# Tuning a minibinder against a bacterial HAD-superfamily hydrolase

The starting design is a helical minibinder of 66 residues, set against a bacterial hydrolase of the HAD superfamily, subfamily IA.

Target sequence: MNNFQAVIFDMDGTLIDSMQLWRNVDREFLHTRGLIVPPDLFAELPQGNSFIQTAQYFKDRFGLPDSPESIMQEWTKMVSKHYETDIMLKPGAVELLSCLQEKGIKIGLGTSNSLELAKKVLIRNSVWQYFQCAVTGDINLKGKPYPDIYLLAAERLEEKPENCLVIEDTLTGVQAGKSAGMTVFAIYDEDSSDQHSLIKEIVDGFYWDFKSLAEDLFRTWK

Starting binder sequence: MITAEDVIRIVNEFDGPDYARNAFERLAEEFGVHAELEAAAERRAERFGVDRGVAIQILIVALVRQ

A model of the two together, with the target as the first chain:
Amino acid sequence: MNNFQAVIFDMDGTLIDSMQLWRNVDREFLHTRGLIVPPDLFAELPQGNSFIQTAQYFKDRFGLPDSPESIMQEWTKMVSKHYETDIMLKPGAVELLSCLQEKGIKIGLGTSNSLELAKKVLIRNSVWQYFQCAVTGDINLKGKPYPDIYLLAAERLEEKPENCLVIEDTLTGVQAGKSAGMTVFAIYDEDSSDQHSLIKEIVDGFYWDFKSLAEDLFRTWK
Amino acid sequence: MITAEDVIRIVNEFDGPDYARNAFERLAEEFGVHAELEAAAERRAERFGVDRGVAIQILIVALVRQ
């Protein structure tokens, strides 16, 4: 029986179809330097890497003169244009947000991304006003799979973790929500497809789209 | 009073599943506020219906965000 008082959304790969954008940014970043993305680029990254650790990995792997901070700034700039102009919500997300608001369920955001980028994309998609709380990567918290981002969201929403639902798309994100003592639903994202078997072992529901997620969520709602 | 900068500095010295407990203990020692921090953790345990470990983690993340 679902009786959640709050739903906390991840953003990239969950609300927005942005993971391919980040892959393209990596490709473009390397290509402007005369490099190609090796087949094993992401196989060698430790799981759960922070943004800066990924930048350090790129620096070391490719012998780049750039500082990790400079790499991060360049990546952010490349993504920011797309967040302002052409990144869309996944189908069914707007309907879910509207239904949650109508039912008086609190809505939060828990993203590793910056507040600036989150606002740009969510305002552009006319959904920023739904979010009563946004915990973002600007806050100096331990990153996913630590539960910190979701625990802070619950604290700000003034809800017990047991009354919160997290919606996520990655193994590290799902692990963060479960570690917070929350119910976790996973939404399909192509970029994490190699993790689906592991994700299914720990989530409370796995959904291919927001329509089926919403139908299941509200069918059992009390 | 403990500032967000103090908390961030101390939190950044620890990693792993026990980081918040370690940061909590270090803050209590450094600032001489064991009773105050324990009371704040107990209030969160009651308010959020969680055990002491999770309550400490909620407290630490809330202090970072101030």

The binder's fourth helix lies along the target helix that carries D148, L151, L152 and E155. Its first two helices and their connecting loop meet the target's N140, K142 and Y146, while its third helix and the following loop reach the target's E158 to P161.

All structures and changes in binding here are computed, not measured. Each mutant carries one new binder mutation and is compared with the baseline, the best design up to that point.

## I58->M

I58, in the binder's fourth helix, rests against the target's L151 and E155. Is I58->M expected to enhance or reduce affinity?

It is expected to enhance it, and this mutant becomes the baseline. M58 touches the same residues, and the binder's V11 loses a backbone hydrogen bond to the target's K142. The contacts do not explain the gain, but a flexible, unbranched side chain may settle against L151 more comfortably.

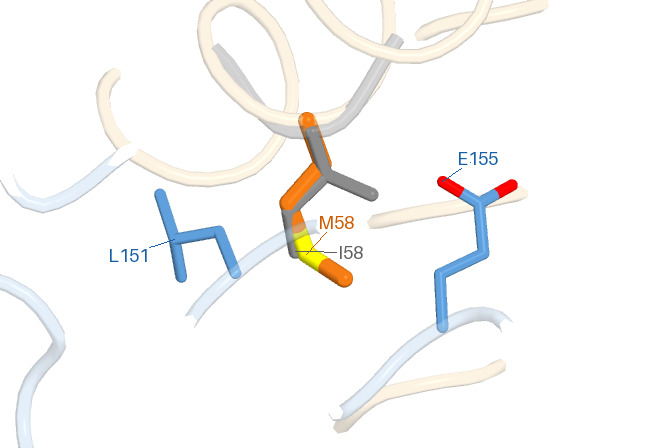
I58->M beside the target's L151 and E155, with the old side chain in gray, the new one in orange and target residues in blue. Here and below, any dashes link polar atoms that lie close in one sampled model; the text goes by what most predictions agree on, which may be fewer bonds.

## I8->V

I8, in the binder's first helix, touches the target's N140. Is the I8->V mutant predicted to be a stronger binder than the baseline, or a weaker one?

Neither; predicted binding is about equal, so I8 stays. The shorter V8 makes no lasting contact with the target, which suggests that touching N140 here contributes little.

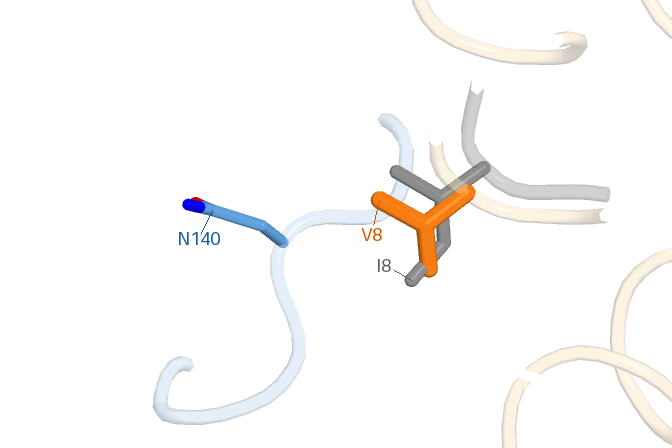
I8->V beside the target's N140.

## Q57->H

Q57, in the binder's fourth helix, lies against the target's P147 and L151 and hydrogen-bonds to its D148. Does Q57->H strengthen predicted binding?

No, it stays about the same, and Q57 is retained. H57 reproduces these interactions, although the binder's V54 loses touch with L151. Either side chain can donate a hydrogen bond to a carboxylate, which probably makes them interchangeable here.

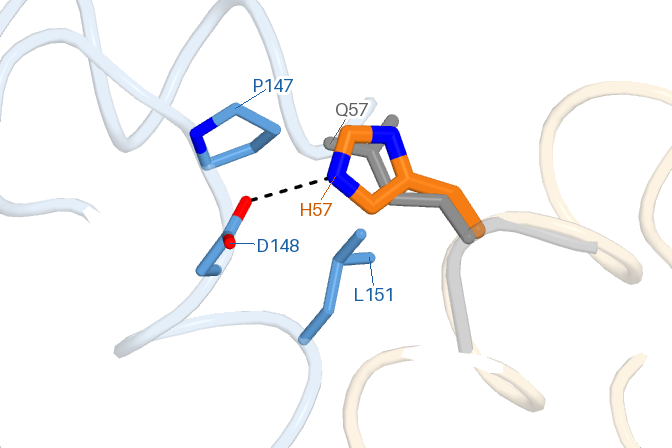
Q57->H with the target's P147, D148 and L151.

## V61->A

V61, in the binder's fourth helix, sits among the target's L141, D148 and L152. Is V61->A predicted to disrupt association with the target?

Yes, severely, and the baseline stands. A61 only grazes those residues, and the binder's Q57 loses both its contact with the target's P147 and its hydrogen bond to D148. Removing valine's methyl groups probably leaves a gap between the leucines and loosens the surrounding interface.

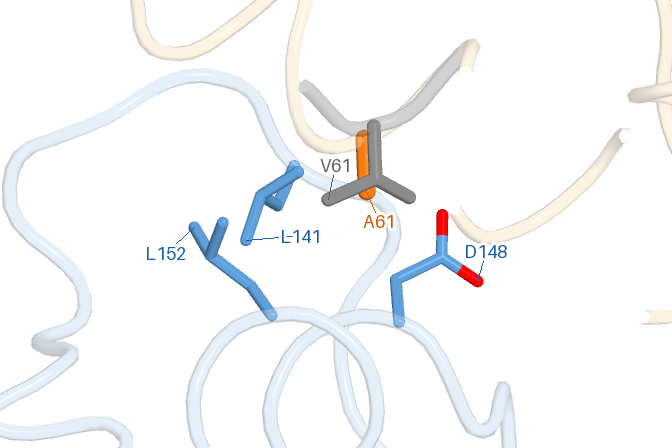
V61->A with the target's L141, D148 and L152.

## R65->K

R65, near the end of the binder's fourth helix, touches the target's I139 and L152 and lies close to its similarly charged R156. Should R65->K raise or lower predicted affinity?

Neither is expected, so the baseline is unchanged. K65 keeps I139 and trades contact with L152 for contact with R156. A positive charge still sits beside a positive charge, which may be why little changes.

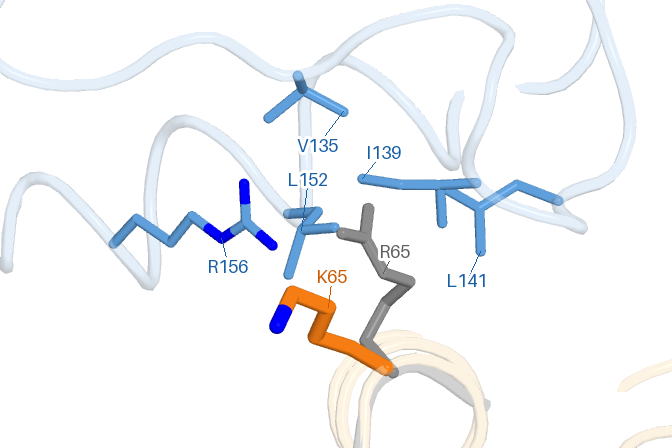
R65->K with the target's I139, L152 and R156.

## F48->L

F48, in the binder's third helix, lies across the target's E155, E158 and E159. Which better describes the modelled F48->L mutant: a stronger binder or a weaker one?

A far weaker one in the prediction, so F48 stays. L48 no longer reaches E155, and the binder's V50, V54 and Q57 lose the target's P161, L151 and P147, respectively. New contacts, including a salt bridge from the binder's R47 to E155, do not compensate. The broad ring probably covers the glutamates' carbon chains and seats this side of the binder better than leucine can.

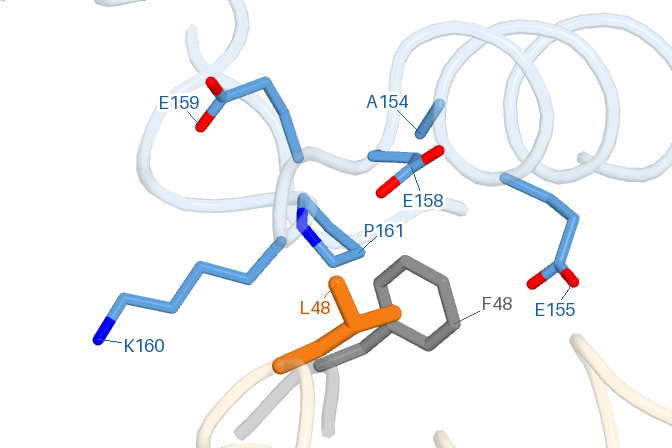
F48->L with the target's E155, E158, E159 and P161.

## R65->S

The binder's R65 lies against the target's I139 and L152, with the target's R156 nearby. Is R65->S expected to strengthen binding?

Yes, predicted binding strengthens, and the baseline now carries both I58->M and R65->S. S65 still touches I139 and L152, though the binder's Q57 loses contact with the target's P147. Since lysine made no difference, the likely benefit is the removal of a long, positive side chain from beside R156.

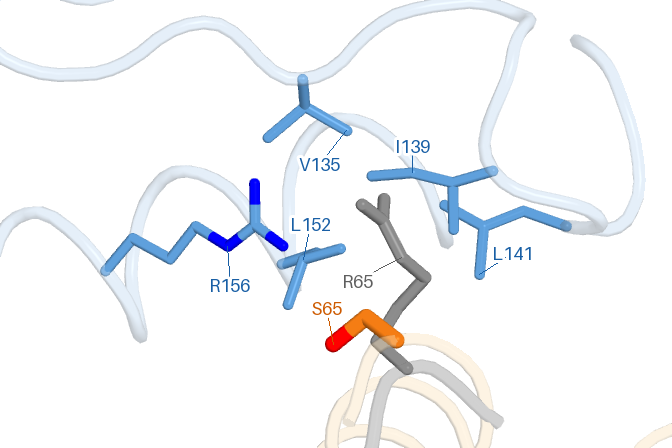
R65->S with the target's I139, L152 and R156.

## G49->E

G49, in the loop after the binder's third helix, only brushes the target's K160. Does G49->E disrupt the modelled association?

No, association is essentially unaffected, and G49 is kept. E49 forms a salt bridge with K160 but also approaches the target's negative E162. Attraction and repulsion may cancel, or this loop position may simply matter little.

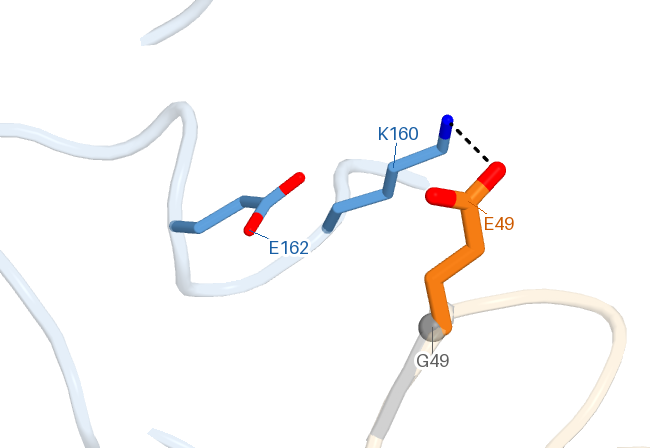
G49->E with the target's K160 and E162.

## M58->F

The binder's M58 rests against the target's L151 and E155. Is M58->F expected to be affinity-enhancing or affinity-reducing?

It is expected to be reducing, so M58 stays. F58 keeps those contacts and adds the target's A154 and P161, while the binder's V11 comes against the target's K142. More contact does not guarantee a better fit: the rigid ring may be too bulky where methionine can bend.

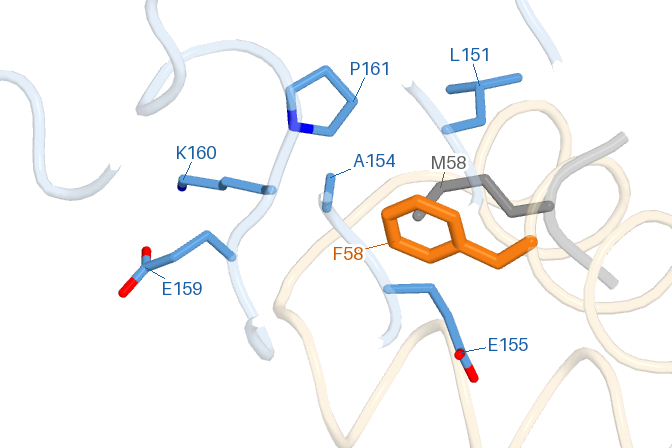
M58->F with the target's L151, A154, E155 and P161.

## N12->R

N12, in the binder's first helix, makes only glancing contact with the target's N140 and K142. Is the N12->R mutant expected to bind more strongly or more weakly?

Neither; it is predicted to bind about equally, and the mutation is not kept. R12 merely skims N140, which the binder's V64 now touches too. The position seems too peripheral for a longer side chain to help.

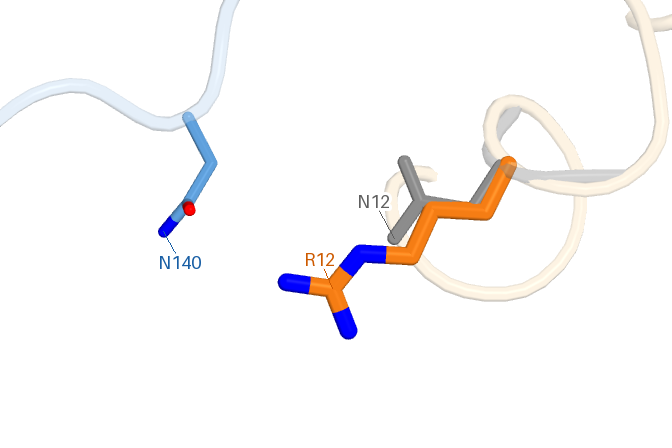
N12->R beside the target's N140.

## G49->H

The binder's G49 has only faint contact with the target's K160. Does G49->H strengthen binding in the prediction?

No, predicted binding stays about the same, as does the baseline. H49 rests against K160 without a salt bridge. With glutamate also making no difference, contact with this lysine appears to be worth little.

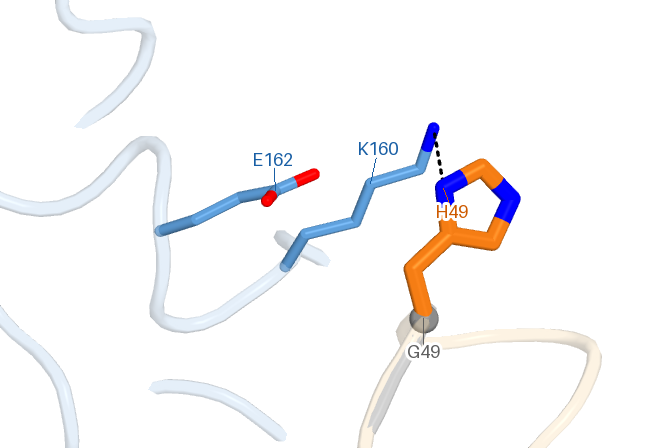
G49->H with the target's K160 and E162.

## Y19->H

Y19, in the binder's second helix, lies against the target's K142, Y146 and D148 and hydrogen-bonds to D148. Is Y19->H expected to disrupt association?

Yes, predicted association suffers, and Y19 stays. H19 keeps the hydrogen bond and touches K142 and Y146, but no longer lies snugly against D148. Despite some new contacts elsewhere, the binder's Q57 loses its bond to D148, and its V50 and M58 lose the target's P161 and L151. The shorter ring may shift the whole binder as it reaches for D148.

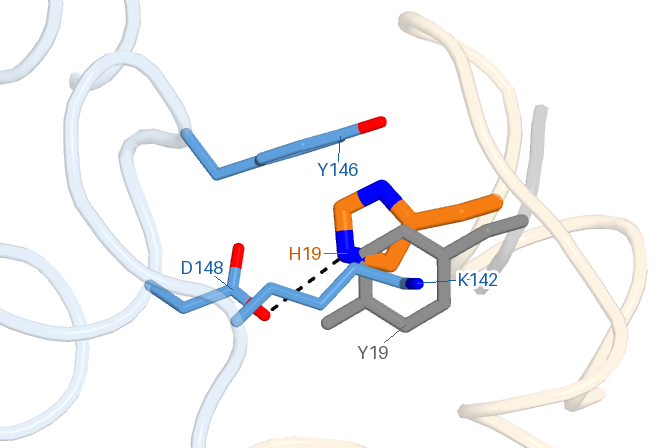
Y19->H with the target's K142, Y146 and D148.

## V61->K

The binder's V61 nestles between the target's L141 and L152, beside its D148. Is V61->K expected to enhance affinity or reduce it?

It is expected to reduce it sharply, so V61 stays. The mutant cannot be placed reliably on the target, leaving its contacts uncertain. Even with D148 nearby, a long, charged side chain probably suits this tight, largely hydrophobic spot poorly.

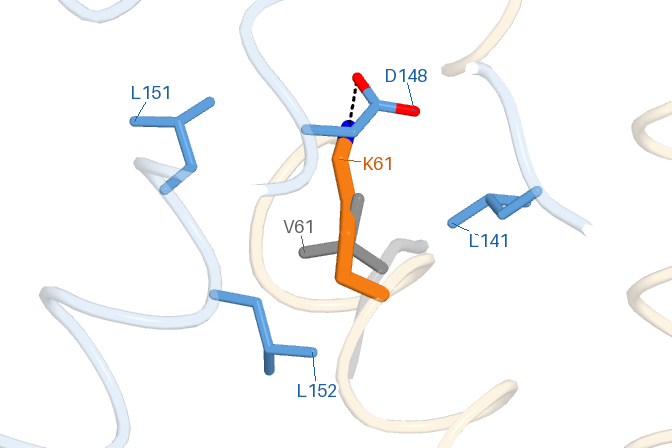
V61->K with the target's L141, D148, L151 and L152.

## G16->P

G16, in the loop between the binder's first two helices, makes a backbone hydrogen bond to the target's Y146. Is the G16->P mutant a stronger or a weaker predicted binder?

A weaker one, and G16 is retained. P16 touches the target's K142 and Y146, but the hydrogen bond is gone. The binder also loses D15's salt bridge to K142 and Y19's contact with Y146, although its F48 gains the target's P161. Proline restricts the backbone and lacks an amide hydrogen, so it probably upsets this loop's polar contacts.

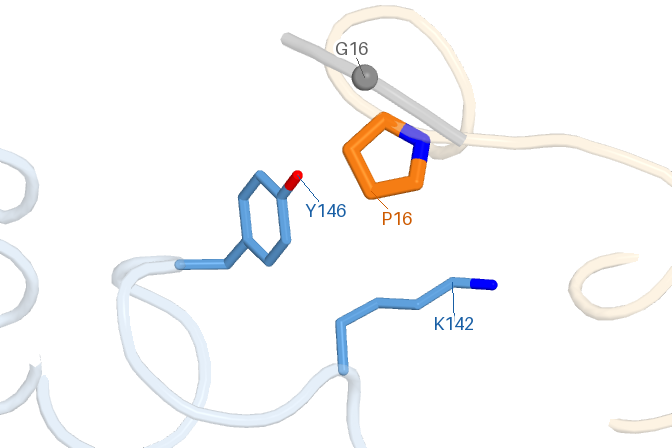
G16->P with the target's K142 and Y146.

## M58->K

The binder's M58 lies over the target's L151 and E155. Is M58->K predicted to strengthen binding?

No, predicted binding gets much weaker, and the baseline holds. K58 touches L151 and hydrogen-bonds to its backbone, but loses E155 rather than pairing with it. The salt bridge between the binder's R47 and the target's E158 also disappears. Lysine resembles methionine in shape, so the likely cost is partly burying a charge.

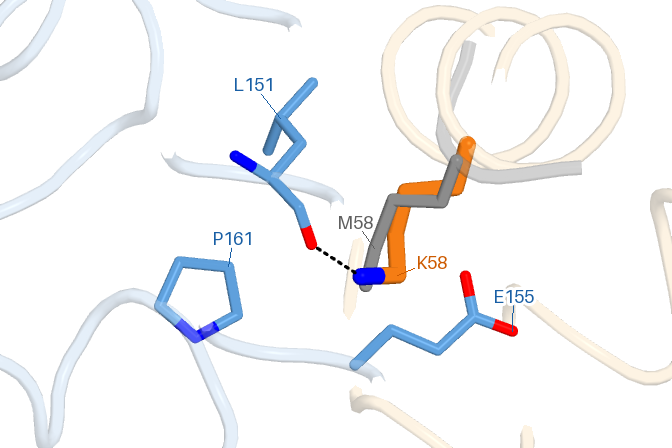
M58->K with the target's L151, E155 and P161.

## Y19->W

The binder's Y19 touches the target's K142, Y146 and D148, with a hydrogen bond to the last. Does Y19->W disrupt the predicted association?

Yes, it does, so Y19 is kept. W19 touches the same residues but makes no hydrogen bond to D148. Histidine kept that bond and also fared worse, so tyrosine's advantage probably lies in combining the right reach with a well-placed donor.

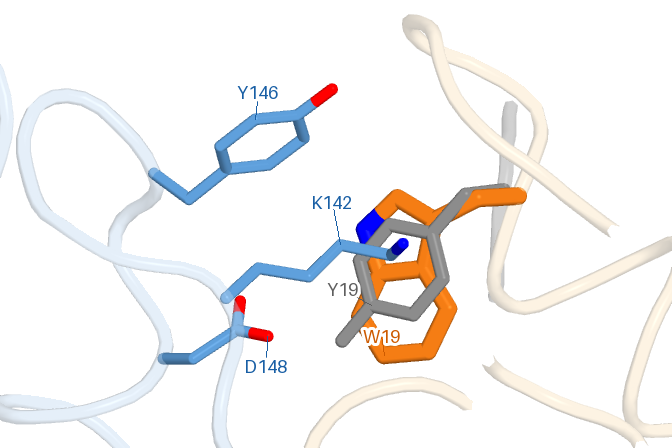
Y19->W with the target's K142, Y146 and D148.

## S65->A

The binder's S65 touches the target's I139 and L152. Is S65->A expected to raise or lower affinity?

It is expected to do neither, and S65 stays. A65 makes the same contacts. The hydroxyl therefore seems dispensable, supporting the idea that being small and uncharged is what counts here.

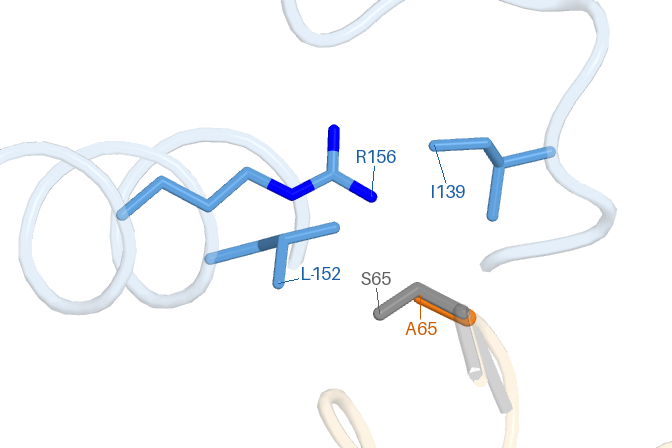
S65->A with the target's I139, L152 and R156.

## M58->V

The binder's M58 meets the target's L151 and E155. Is the M58->V mutant predicted to bind more strongly than the baseline, or more weakly?

Far more weakly, so M58 is retained. V58 touches the same residues, but the binder's R47 loses its salt bridge to the target's E158. As isoleucine also trails methionine, a shorter side chain that branches near the backbone probably fills this space poorly.

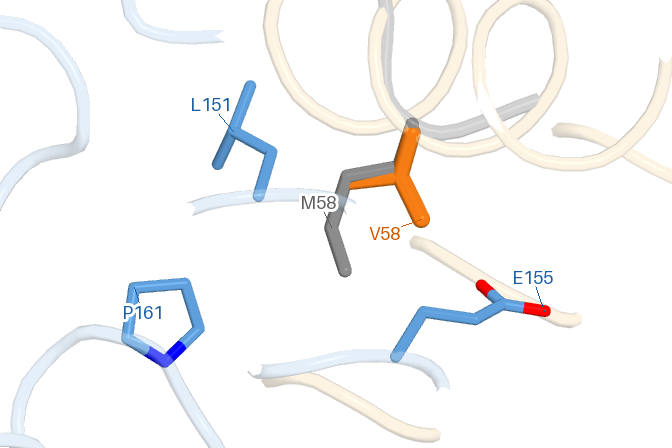
M58->V with the target's L151, E155 and P161.

## The final design

The best design combines I58->M and R65->S and is predicted to bind far better than the starting design. Its interface is modelled with confidence and includes salt bridges from the binder's R44 and R47 to the target's E155 and E158, respectively.

Final binder sequence: MITAEDVIRIVNEFDGPDYARNAFERLAEEFGVHAELEAAAERRAERFGVDRGVAIQMLIVALVSQ

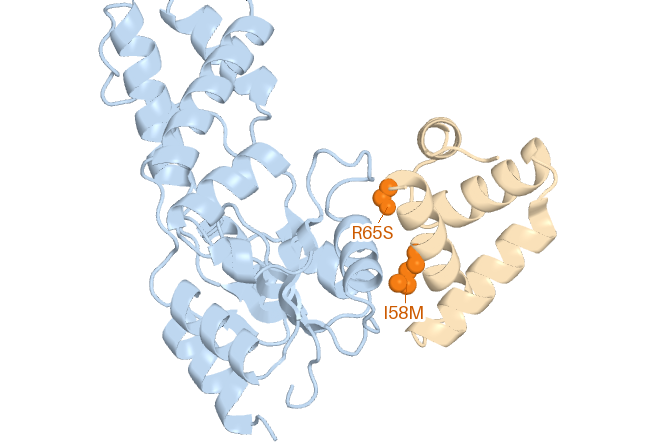
The whole final complex, with the target in pale blue, the binder in pale orange and the side chains that differ from the start as orange spheres.

## What this target wants from a binder

The predictions favor well-fitted nonpolar side chains along the binder's fourth helix. Position 61 calls for a compact hydrophobic residue, valine, between the target's L141 and L152. Position 58 calls for methionine's flexible reach over the target's L151 and E155. At position 65, a small neutral residue such as serine or alanine suits the spot near the target's R156.

On either side, the predictions favor aromatic residues: the binder's F48 across the target's glutamates, and its Y19 hydrogen-bonded to the target's D148. Glycine at binder position 16 preserves the loop's hold on the target's K142 and Y146, and position 57 accepts glutamine or histidine as a partner for D148. Binder positions 8, 12 and 49 tolerate the mutations tried but gain nothing.

The predictions argue against positive charge at binder positions 58, 61 and 65, smaller side chains at 48, 58 and 61, a bulky ring at 58, other rings in place of tyrosine at 19, and proline at 16.